Side-chain replacements in a nanobody against a tetratricopeptide repeat protein

The target was a tetratricopeptide repeat protein from Glaesserella parasuis.

Target sequence: QDYHQAVKWYQKAAEQGRAEAQYNLGLMYDNGQGVNQDYHQAAKWYQKAAEQGHAKAQVNLGVMYDKGQGVNQDYHQAVKWYQKAAEQG

Starting nanobody, numbered sequentially along the chain: QVQLQESGGGLVQAGGSLRLSCAASGYTSSIIYVGWYRQAPGKEREFVAAIDSRGGTNYADSVKGRFTISRDNAKNTVYLQMNSLKPEDTAVYYCAALGTYEGYHFYWGQGTQVTVSS

Predicted complex (target, then binder):
């Protein structure tokens, strides 16, 4: 139930474009917390946060490309997203 | 933890070649990405080349066709072969690794100086 309410709050903030909320909503779909696990939805929300420069989302999106989870497997895309995260550290 | 040690830097004339090494130690099985970055005096650090654990690569446009990244898993070492060097390649070169042990962590080496003279 805490997860269910958290998803509702993250959904609202994520739709407003808040990168941290998009990242956390991606995590909830990735882990099946408060929603049924859905790698496609996870990748879509991570993508939105990653495009805004969210470093953890960039790493998680890279991992999804490495494993082909919610996206077609693509090692080139994985490397590019890891690169973007590294540029911020 | 992961520790990185760069080597292979030095002074070289334009048109020459160098091979940089990034040797990793510690929890090396958790490394999923190694990248090379460089920083010239007074400039921001910039991406050079990267390789992931599955063999994906990417190169900065400024080095494409001249630099090649590769790895030797048995030695836990990533190499940057730098050919056709130009004075604008002069910089401190750093390797960075992304490890997944207990979360996602970036580790950086101390850097190796590459100086390309005219």
């Amino acid at each position: 139930q805490d997860y269910h309410q958290a998803v509702k709050w993250y959904q609202k903030a994520a739709e407003q474009g808040r990168a941290e909320a998009q990242y956390n909503l991606g995590l909830m779909y990735d882990n099946g917390q408060g929603v049924n696990q859905d790698y496609h939805q996870a990748a879509k929300w991570y993508q939105k946060a990653a495009e805004q420069g969210h470093a953890k989302a960039q790493v998680n999106l890279g991992v999804m490309y490495d494993k082909g989870q919610g996206v077609n497997q693509d090692y080139h895309q994985a490397v590019k997203w890891y690169q973007k995260a590294a540029e911020q550290g | 933890q992961v520790q990185l040690q760069e080597s292979g830097g030095g002074l070289v004339q334009a048109g020459g070649s160098l091979r940089l090494s990034c040797a990793a130690s510690g929890y090396t099985s958790s490394i999923i990405y190694v990248g090379w970055y460089r920083q010239a005096p007074g400039k921001e650090r910039e991406f050079v080349a990267a390789i992931d654990s599955r063999g994906g690569t990417n190169y900065a446009d400024s080095v494409k066709g001249r630099f090649t990244i590769s790895r030797d898993n048995a030695k836990n070492t990533v190499y940057l072969q730098m050919n056709s060097l130009k004075p604008e390649d002069t910089a401190v070169y750093y390797c960075a690794a992304l490890g997944t042990y207990e979360g996602y962590h970036f580790y950086w080496g101390q850097g190796t100086q590459v100086t390309v003279s005219s």

All structures and binding outcomes here came from computational prediction, not measurement.

Design 1. Tyr33 to Thr, in CDR1, sent predicted binding to the target sharply downward. Tyr33 had packed against the target's Tyr82 and Gln83, and with threonine the nanobody could not be placed reliably. A short, branched side chain probably could not cover the helix surface that the ring had reached. The starting nanobody remained the template.

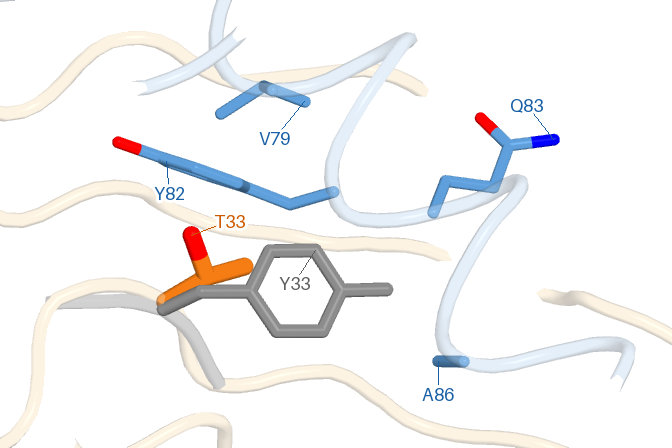
Tyr33 to Thr, overlaid on the earlier pose near target Val79, Tyr82, Gln83 and Ala86, with the old side chain gray, the new one orange and target residues blue. In every panel, a dashed line is a polar contact in that particular model; the text counts only contacts that most of the models share.

Design 2. Within CDR2, the Asn58 to Phe replacement increased predicted affinity for the target. Asparagine had packed on the target's Lys80 and hydrogen-bonded to Gln83, whereas phenylalanine lay against His76 and Val79. Elsewhere, the binder's Phe106 gained contact with target Val59 and Tyr82, and its Trp108 with Ala86. Binder Tyr33 and Tyr37 lost their hold on target Gln83, and binder Asp52 no longer sat close to the like-charged target Asp66. Added nonpolar packing and less repulsion may have outweighed the lost hydrogen bonds. This design became the template.

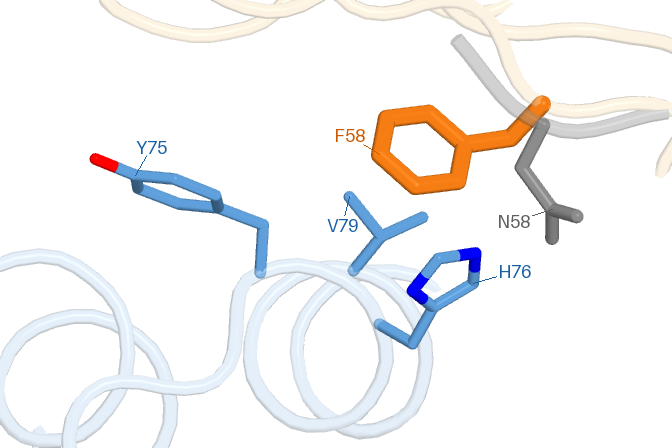
Asn58 to Phe, with the old binder overlaid on the new pose, near target Tyr75, His76 and Val79.

Design 3. Of the template and its Tyr33 to Phe variant, the template was by far the better predicted binder. Both rings packed on the target's Val79 and Tyr82, and they differed only by a hydroxyl group. The contacts did not explain the drop, and Tyr33 was retained.

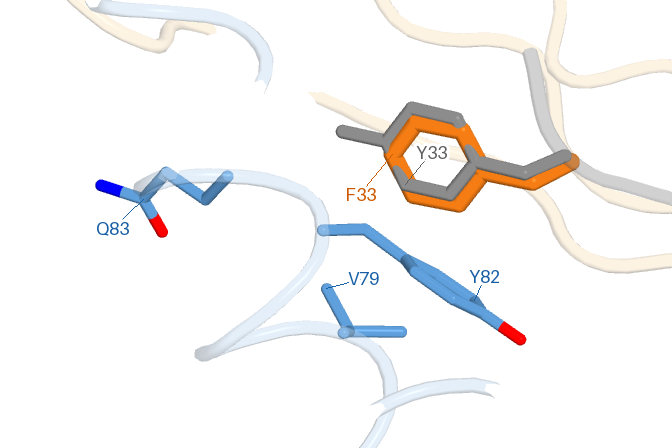
Tyr33 to Phe near target Val79, Tyr82 and Gln83.

Design 4. With Ser53 to Arg in CDR2, predicted binding was essentially unaffected. Serine had made no consistent contact, while arginine reached the target's Asp66, packed against it and formed a salt bridge. An exposed ion pair may repay little more than the cost of shedding water and ordering a long side chain. The template was unchanged.

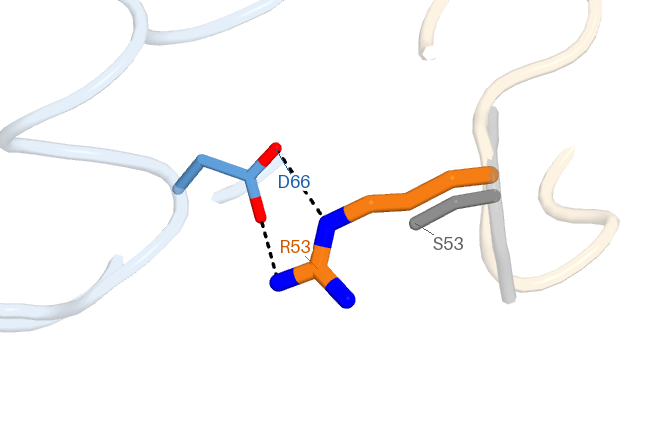
Ser53 to Arg near target Asp66.

Design 5. Ile32 to Trp, Tyr33 to Leu, Ala50 to Pro and Asp52 to Glu together strongly disfavored binding in the prediction. No dependable pose emerged. In the template, Tyr33 had rested on the target's Val79 and Tyr82, Ile32 had only grazed Val63, Asp66 and Tyr82, and Asp52 had brushed Tyr75. Ala50 had no regular contact. Losing the ring at 33 or forcing proline into a strand could have been responsible, but the effects were inseparable. None was kept.

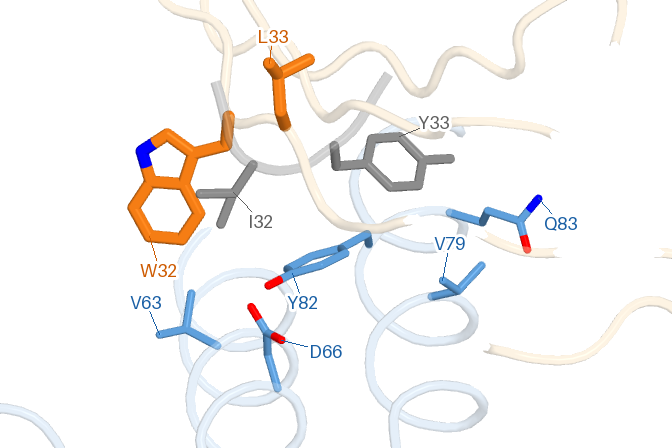
Ile32 to Trp and Tyr33 to Leu near target Val63, Asp66, Val79, Tyr82 and Gln83.

Design 6. For Tyr33 to Met, the direction of predicted binding was steeply downward. The packing against the target's Val79 and Tyr82 gave way to an uncertain pose. Methionine is hydrophobic and fairly long, but its flexible chain presumably made a poor substitute for a flat, rigid ring. The template stayed as it was.

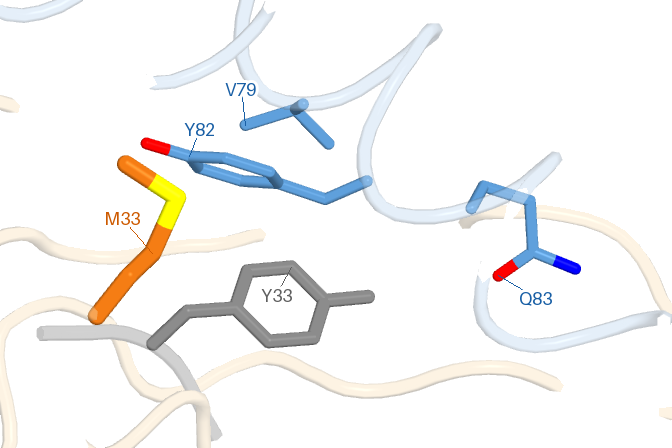
Tyr33 to Met near target Val79, Tyr82 and Gln83.

Design 7. Replacing Ile32 to Phe, Tyr33 to Ile, Ala50 to Met and Tyr104 to Ile greatly decreased predicted affinity. The complex could not be modelled with confidence. Two packing rings had been removed: Tyr33 from the target's Val79 and Tyr82, and CDR3's Tyr104 from the target's Val59, Asn60 and Val63. Extra bulk at 32 and 50, where contact had been marginal or absent, did not compensate and may itself have interfered. The set was dropped.

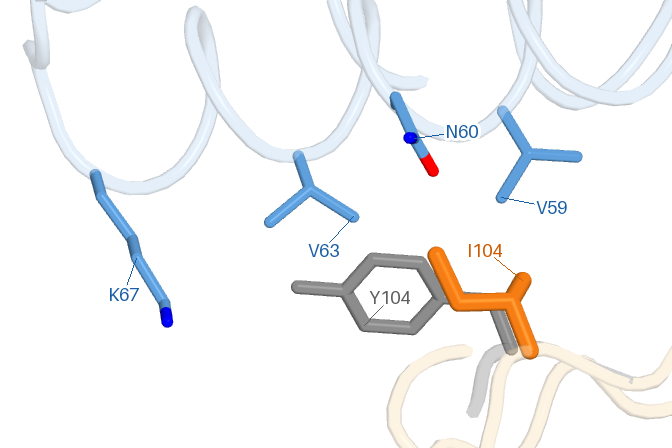
Tyr104 to Ile, overlaid on the earlier pose near target Val59, Asn60, Val63 and Lys67.

Design 8. Between the template and its Arg54 to Leu variant, the prediction heavily favored the template. This CDR2 arginine had packed on the target's Tyr75, and the leucine variant had no trustworthy pose. A branched, nonpolar side chain may have fitted poorly beside that ring and the acidic target Asp66, although the lost contact alone did not establish a cause. Arg54 stayed.

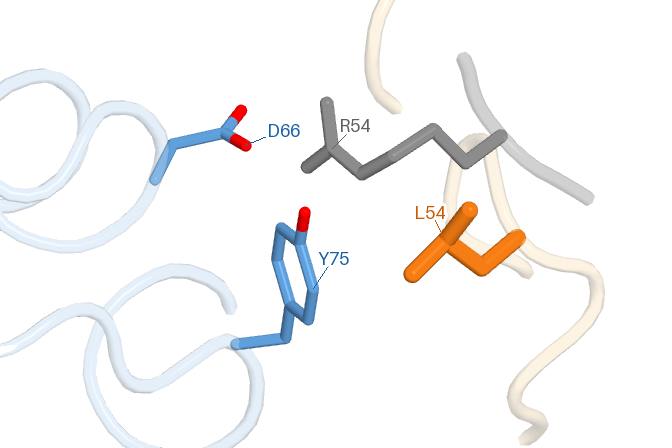
Arg54 to Leu near target Asp66 and Tyr75.

Design 9. Under Ile32 to Arg, Arg54 to Ala, Phe58 to Met and Leu98 to Phe, predicted binding was much worse. The binding mode became uncertain. Arg54 had packed on the target's Tyr75, Phe58 on His76 and Val79, and CDR3's Leu98 on Val59 and Tyr82, while Ile32 had made only glancing contacts. With all three CDRs altered, no single replacement could be blamed, and none was carried forward.

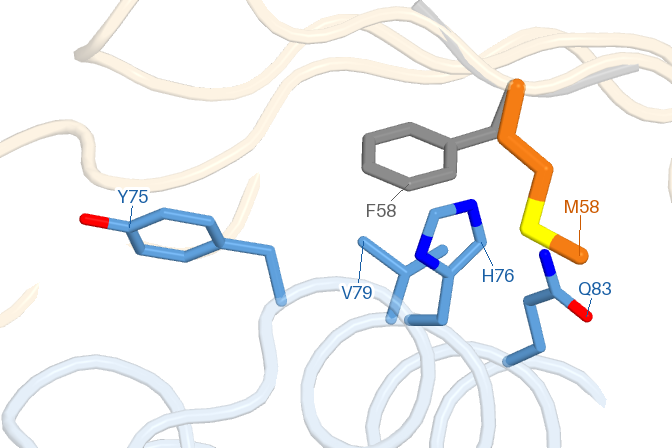
Phe58 to Met, overlaid on the earlier pose near target Tyr75, His76, Val79 and Gln83.

Design 10. Tyr33 to Phe, Ser53 to Arg, Gly56 to Ala and Phe58 to Asn jointly favored predicted binding. Phe33 packed on the target's Tyr82 and Gln83, and Ala56 met Tyr75 and His76, where glycine had made no steady contact. Arg53 found no lasting partner. The restored Asn58 hydrogen-bonded to target Gln83, and the binder's Tyr37 regained its bond to that residue's backbone. Binder Asp52 gained packing on target Val79, while binder Leu98 left Val59 and binder Phe106 left Tyr82. No replacement could be credited alone, but Phe33, costly in design 3, was evidently acceptable in this setting. All four entered the template.

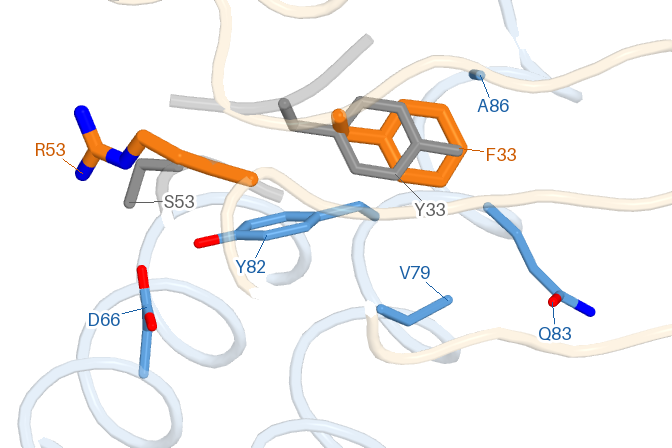
Tyr33 to Phe and Ser53 to Arg near target Asp66, Val79, Tyr82, Gln83 and Ala86.

Design 11. Asn58 to Asp moved predicted binding far downward. Aspartate formed a salt bridge with the target's Lys80, and the binder's Trp108 gained contact with target Gly89, but the hydrogen bond to target Gln83 disappeared. Since phenylalanine had earlier done well without that bond, the likelier problem was the cost of bringing a negative charge into this part of the interface. Asn58 was retained.

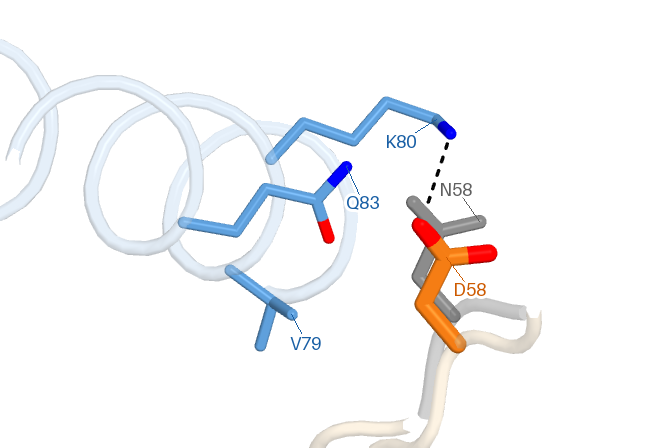
Asn58 to Asp near target Val79, Lys80 and Gln83.

Design 12. The combination of Arg54 to Lys, Ala56 to Ser, Tyr104 to His and Phe106 to Leu markedly lowered predicted affinity. No reliable pose remained. Arg54 had formed a salt bridge with the target's Asp66 and both packed on and hydrogen-bonded to Tyr75, and Ala56 had touched Tyr75 and His76. Tyr104 had covered target Val59 and Val63, and Phe106 had covered Val59, Ala85 and Ala86. Smaller or more polar side chains may have left these nonpolar surfaces poorly filled, though the individual effects were unresolved. The template was kept.

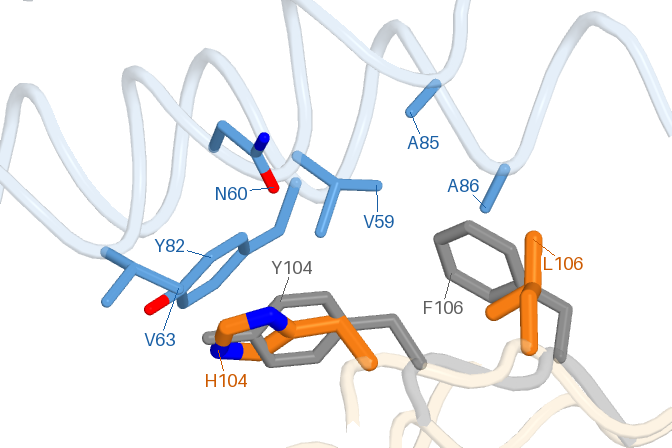
Phe106 to Leu and Tyr104 to His near target Val59, Asn60, Val63, Tyr82, Ala85 and Ala86.

Design 13. Of the template and its Arg54 to Gly variant, neither was clearly the better predicted binder. Glycine gave up the salt bridge to the target's Asp66 and the hydrogen bond and packing with Tyr75, while the binder's Phe33 gained contact with target Val79. Arginine's contacts therefore appeared dispensable here. Glycine's backbone freedom may explain why it was tolerated when leucine had not been, although the templates also differed. The replacement was not adopted.

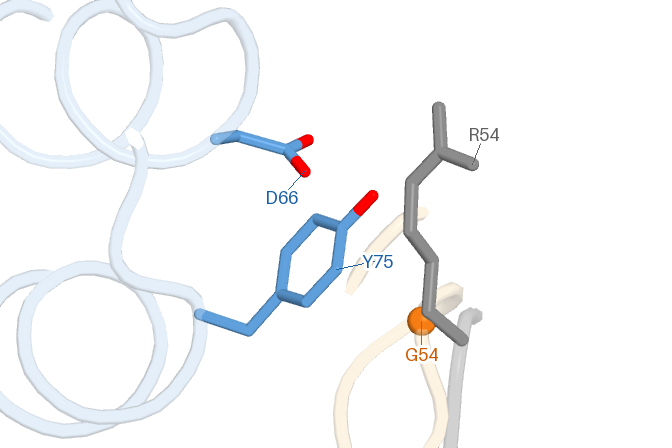
Arg54 to Gly near target Asp66 and Tyr75.

Design 14. With Asp52 to Ser, Leu98 to Arg, Tyr104 to His and Phe106 to Leu, modelled binding was far worse. The nanobody had no well-defined placement. Asp52 had packed on the target's Val79 near Asp66, Leu98 on Tyr82, and the two CDR3 rings on Val59, Val63, Ala85 and Ala86. The replacements at 104 and 106 were shared with design 12, casting suspicion on them, but a charge at the nonpolar position 98 could also have hurt. All were discarded.

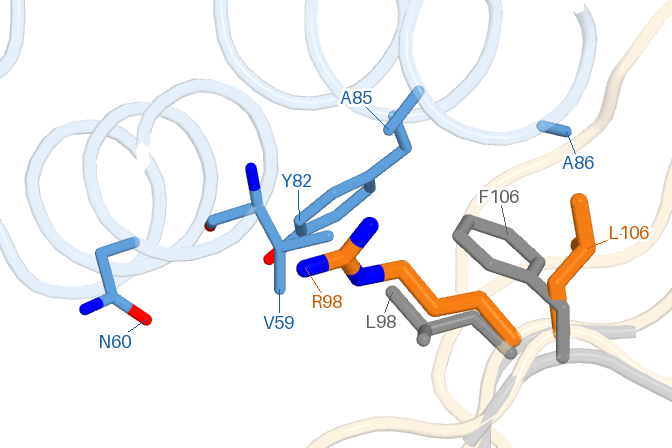
Phe106 to Leu and Leu98 to Arg, overlaid on the earlier pose near target Val59, Asn60, Tyr82, Ala85 and Ala86.

Design 15. Asp52 to Gly, within CDR2, favored predicted binding to the target. Aspartate had packed on the target's Val79 but held its negative charge close to Asp66, whereas glycine only skimmed Val79. The binder's Phe33 now packed on that valine, and its Arg53 gained packing and a salt bridge with target Asp66, although binder Arg54 lost its hydrogen bond to target Tyr75. Removing the carboxylate probably relieved repulsion and made room for its neighbors. This design became the template.

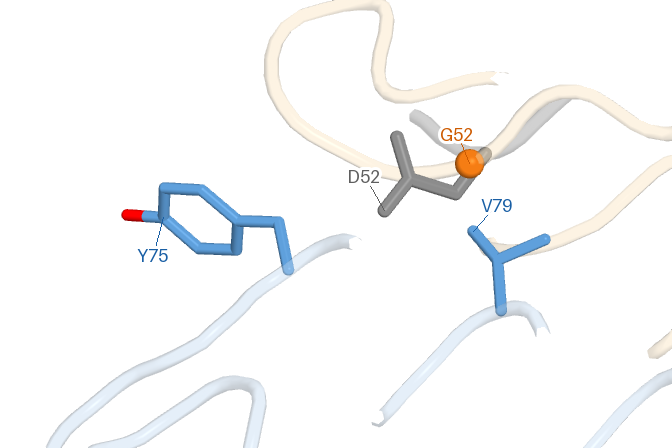
Asp52 to Gly near target Tyr75 and Val79.

Design 16. For Arg54 to Gly, Thr57 to Asp, Thr100 to Ser and Glu102 to Gly together, predicted binding moved upward. Position 54 went from packing on the target's Tyr75 to grazing it, and position 57 only brushed target His76 before and after. CDR3 positions 100 and 102 had no consistent contact in either form. The contacts did not account for the gain, which may have involved loop conformation. All four were carried into the template.

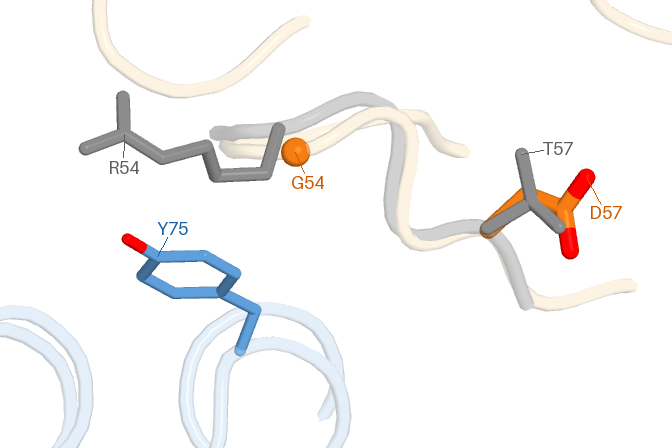
Arg54 to Gly and Thr57 to Asp near target Tyr75.

Design 17. The Arg53 to Ser replacement did not appreciably alter predicted affinity. Arginine had packed on the target's Asp66 and Tyr75, while serine hydrogen-bonded to Asp66 and still packed on Tyr75. As in design 4, a small polar residue seemed to serve about as well as a long cationic one. Arg53 was retained.

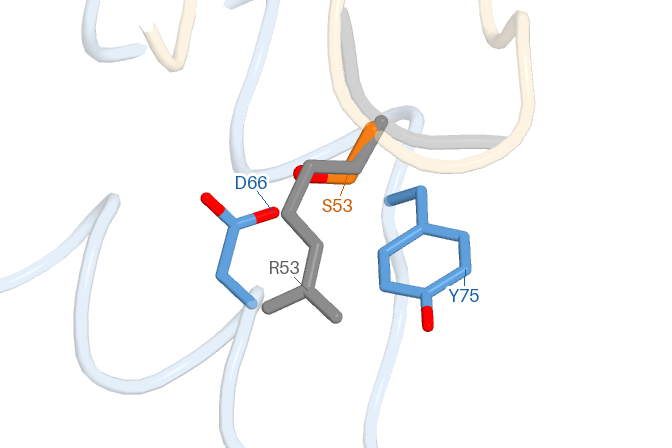
Arg53 to Ser near target Asp66 and Tyr75.

Design 16 was the best overall, with a confidently modelled interface and far better predicted binding than the starting nanobody. It carried Tyr33 to Phe, Asp52 to Gly, Ser53 to Arg, Arg54 to Gly, Gly56 to Ala, Thr57 to Asp, Thr100 to Ser and Glu102 to Gly.

Final sequence: QVQLQESGGGLVQAGGSLRLSCAASGYTSSIIFVGWYRQAPGKEREFVAAIGRGGADNYADSVKGRFTISRDNAKNTVYLQMNSLKPEDTAVYYCAALGSYGGYHFYWGQGTQVTVSS

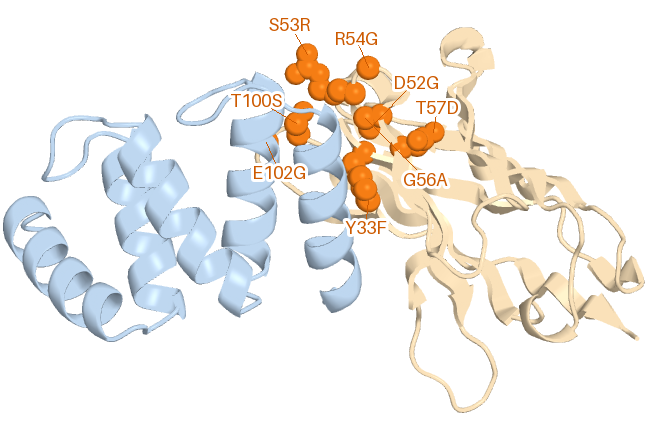
The whole final complex, with the target pale blue, the binder pale orange and side chains that differ from the start shown as orange spheres.

The predictions favored broad aromatic and nonpolar coverage of the target's helices. Binder position 33 called for an aromatic ring against target Val79, Tyr82 and Gln83, with the choice of tyrosine or phenylalanine depending on the surrounding residues. Binder Ile32 and Leu98 also packed on target Tyr82. In CDR3, Tyr104 covered target Val59 and Val63, and Phe106 covered Val59, Ala85 and Ala86. The predictions supported keeping both rings, though they were only ever replaced alongside other residues.

Target Gln83 was the polar anchor, hydrogen-bonding to binder Asn58 and, through its backbone, to binder Tyr37. Phenylalanine was a workable alternative at 58 in an earlier template. The framework's Phe47 added packing on target Gln83, and its Trp108 on Ala86 and Gly89. Near target Asp66, Tyr75 and His76, the favored CDR2 was compact, with glycine at 52, glycine or arginine at 54, alanine at 56, and arginine or serine at 53.

The predictions argued against non-aromatic residues at binder position 33, aspartate at 52 or 58, and leucine at 54. They also gave little reason to pursue salt bridges for their own sake, since a new one did not by itself ensure better predicted binding.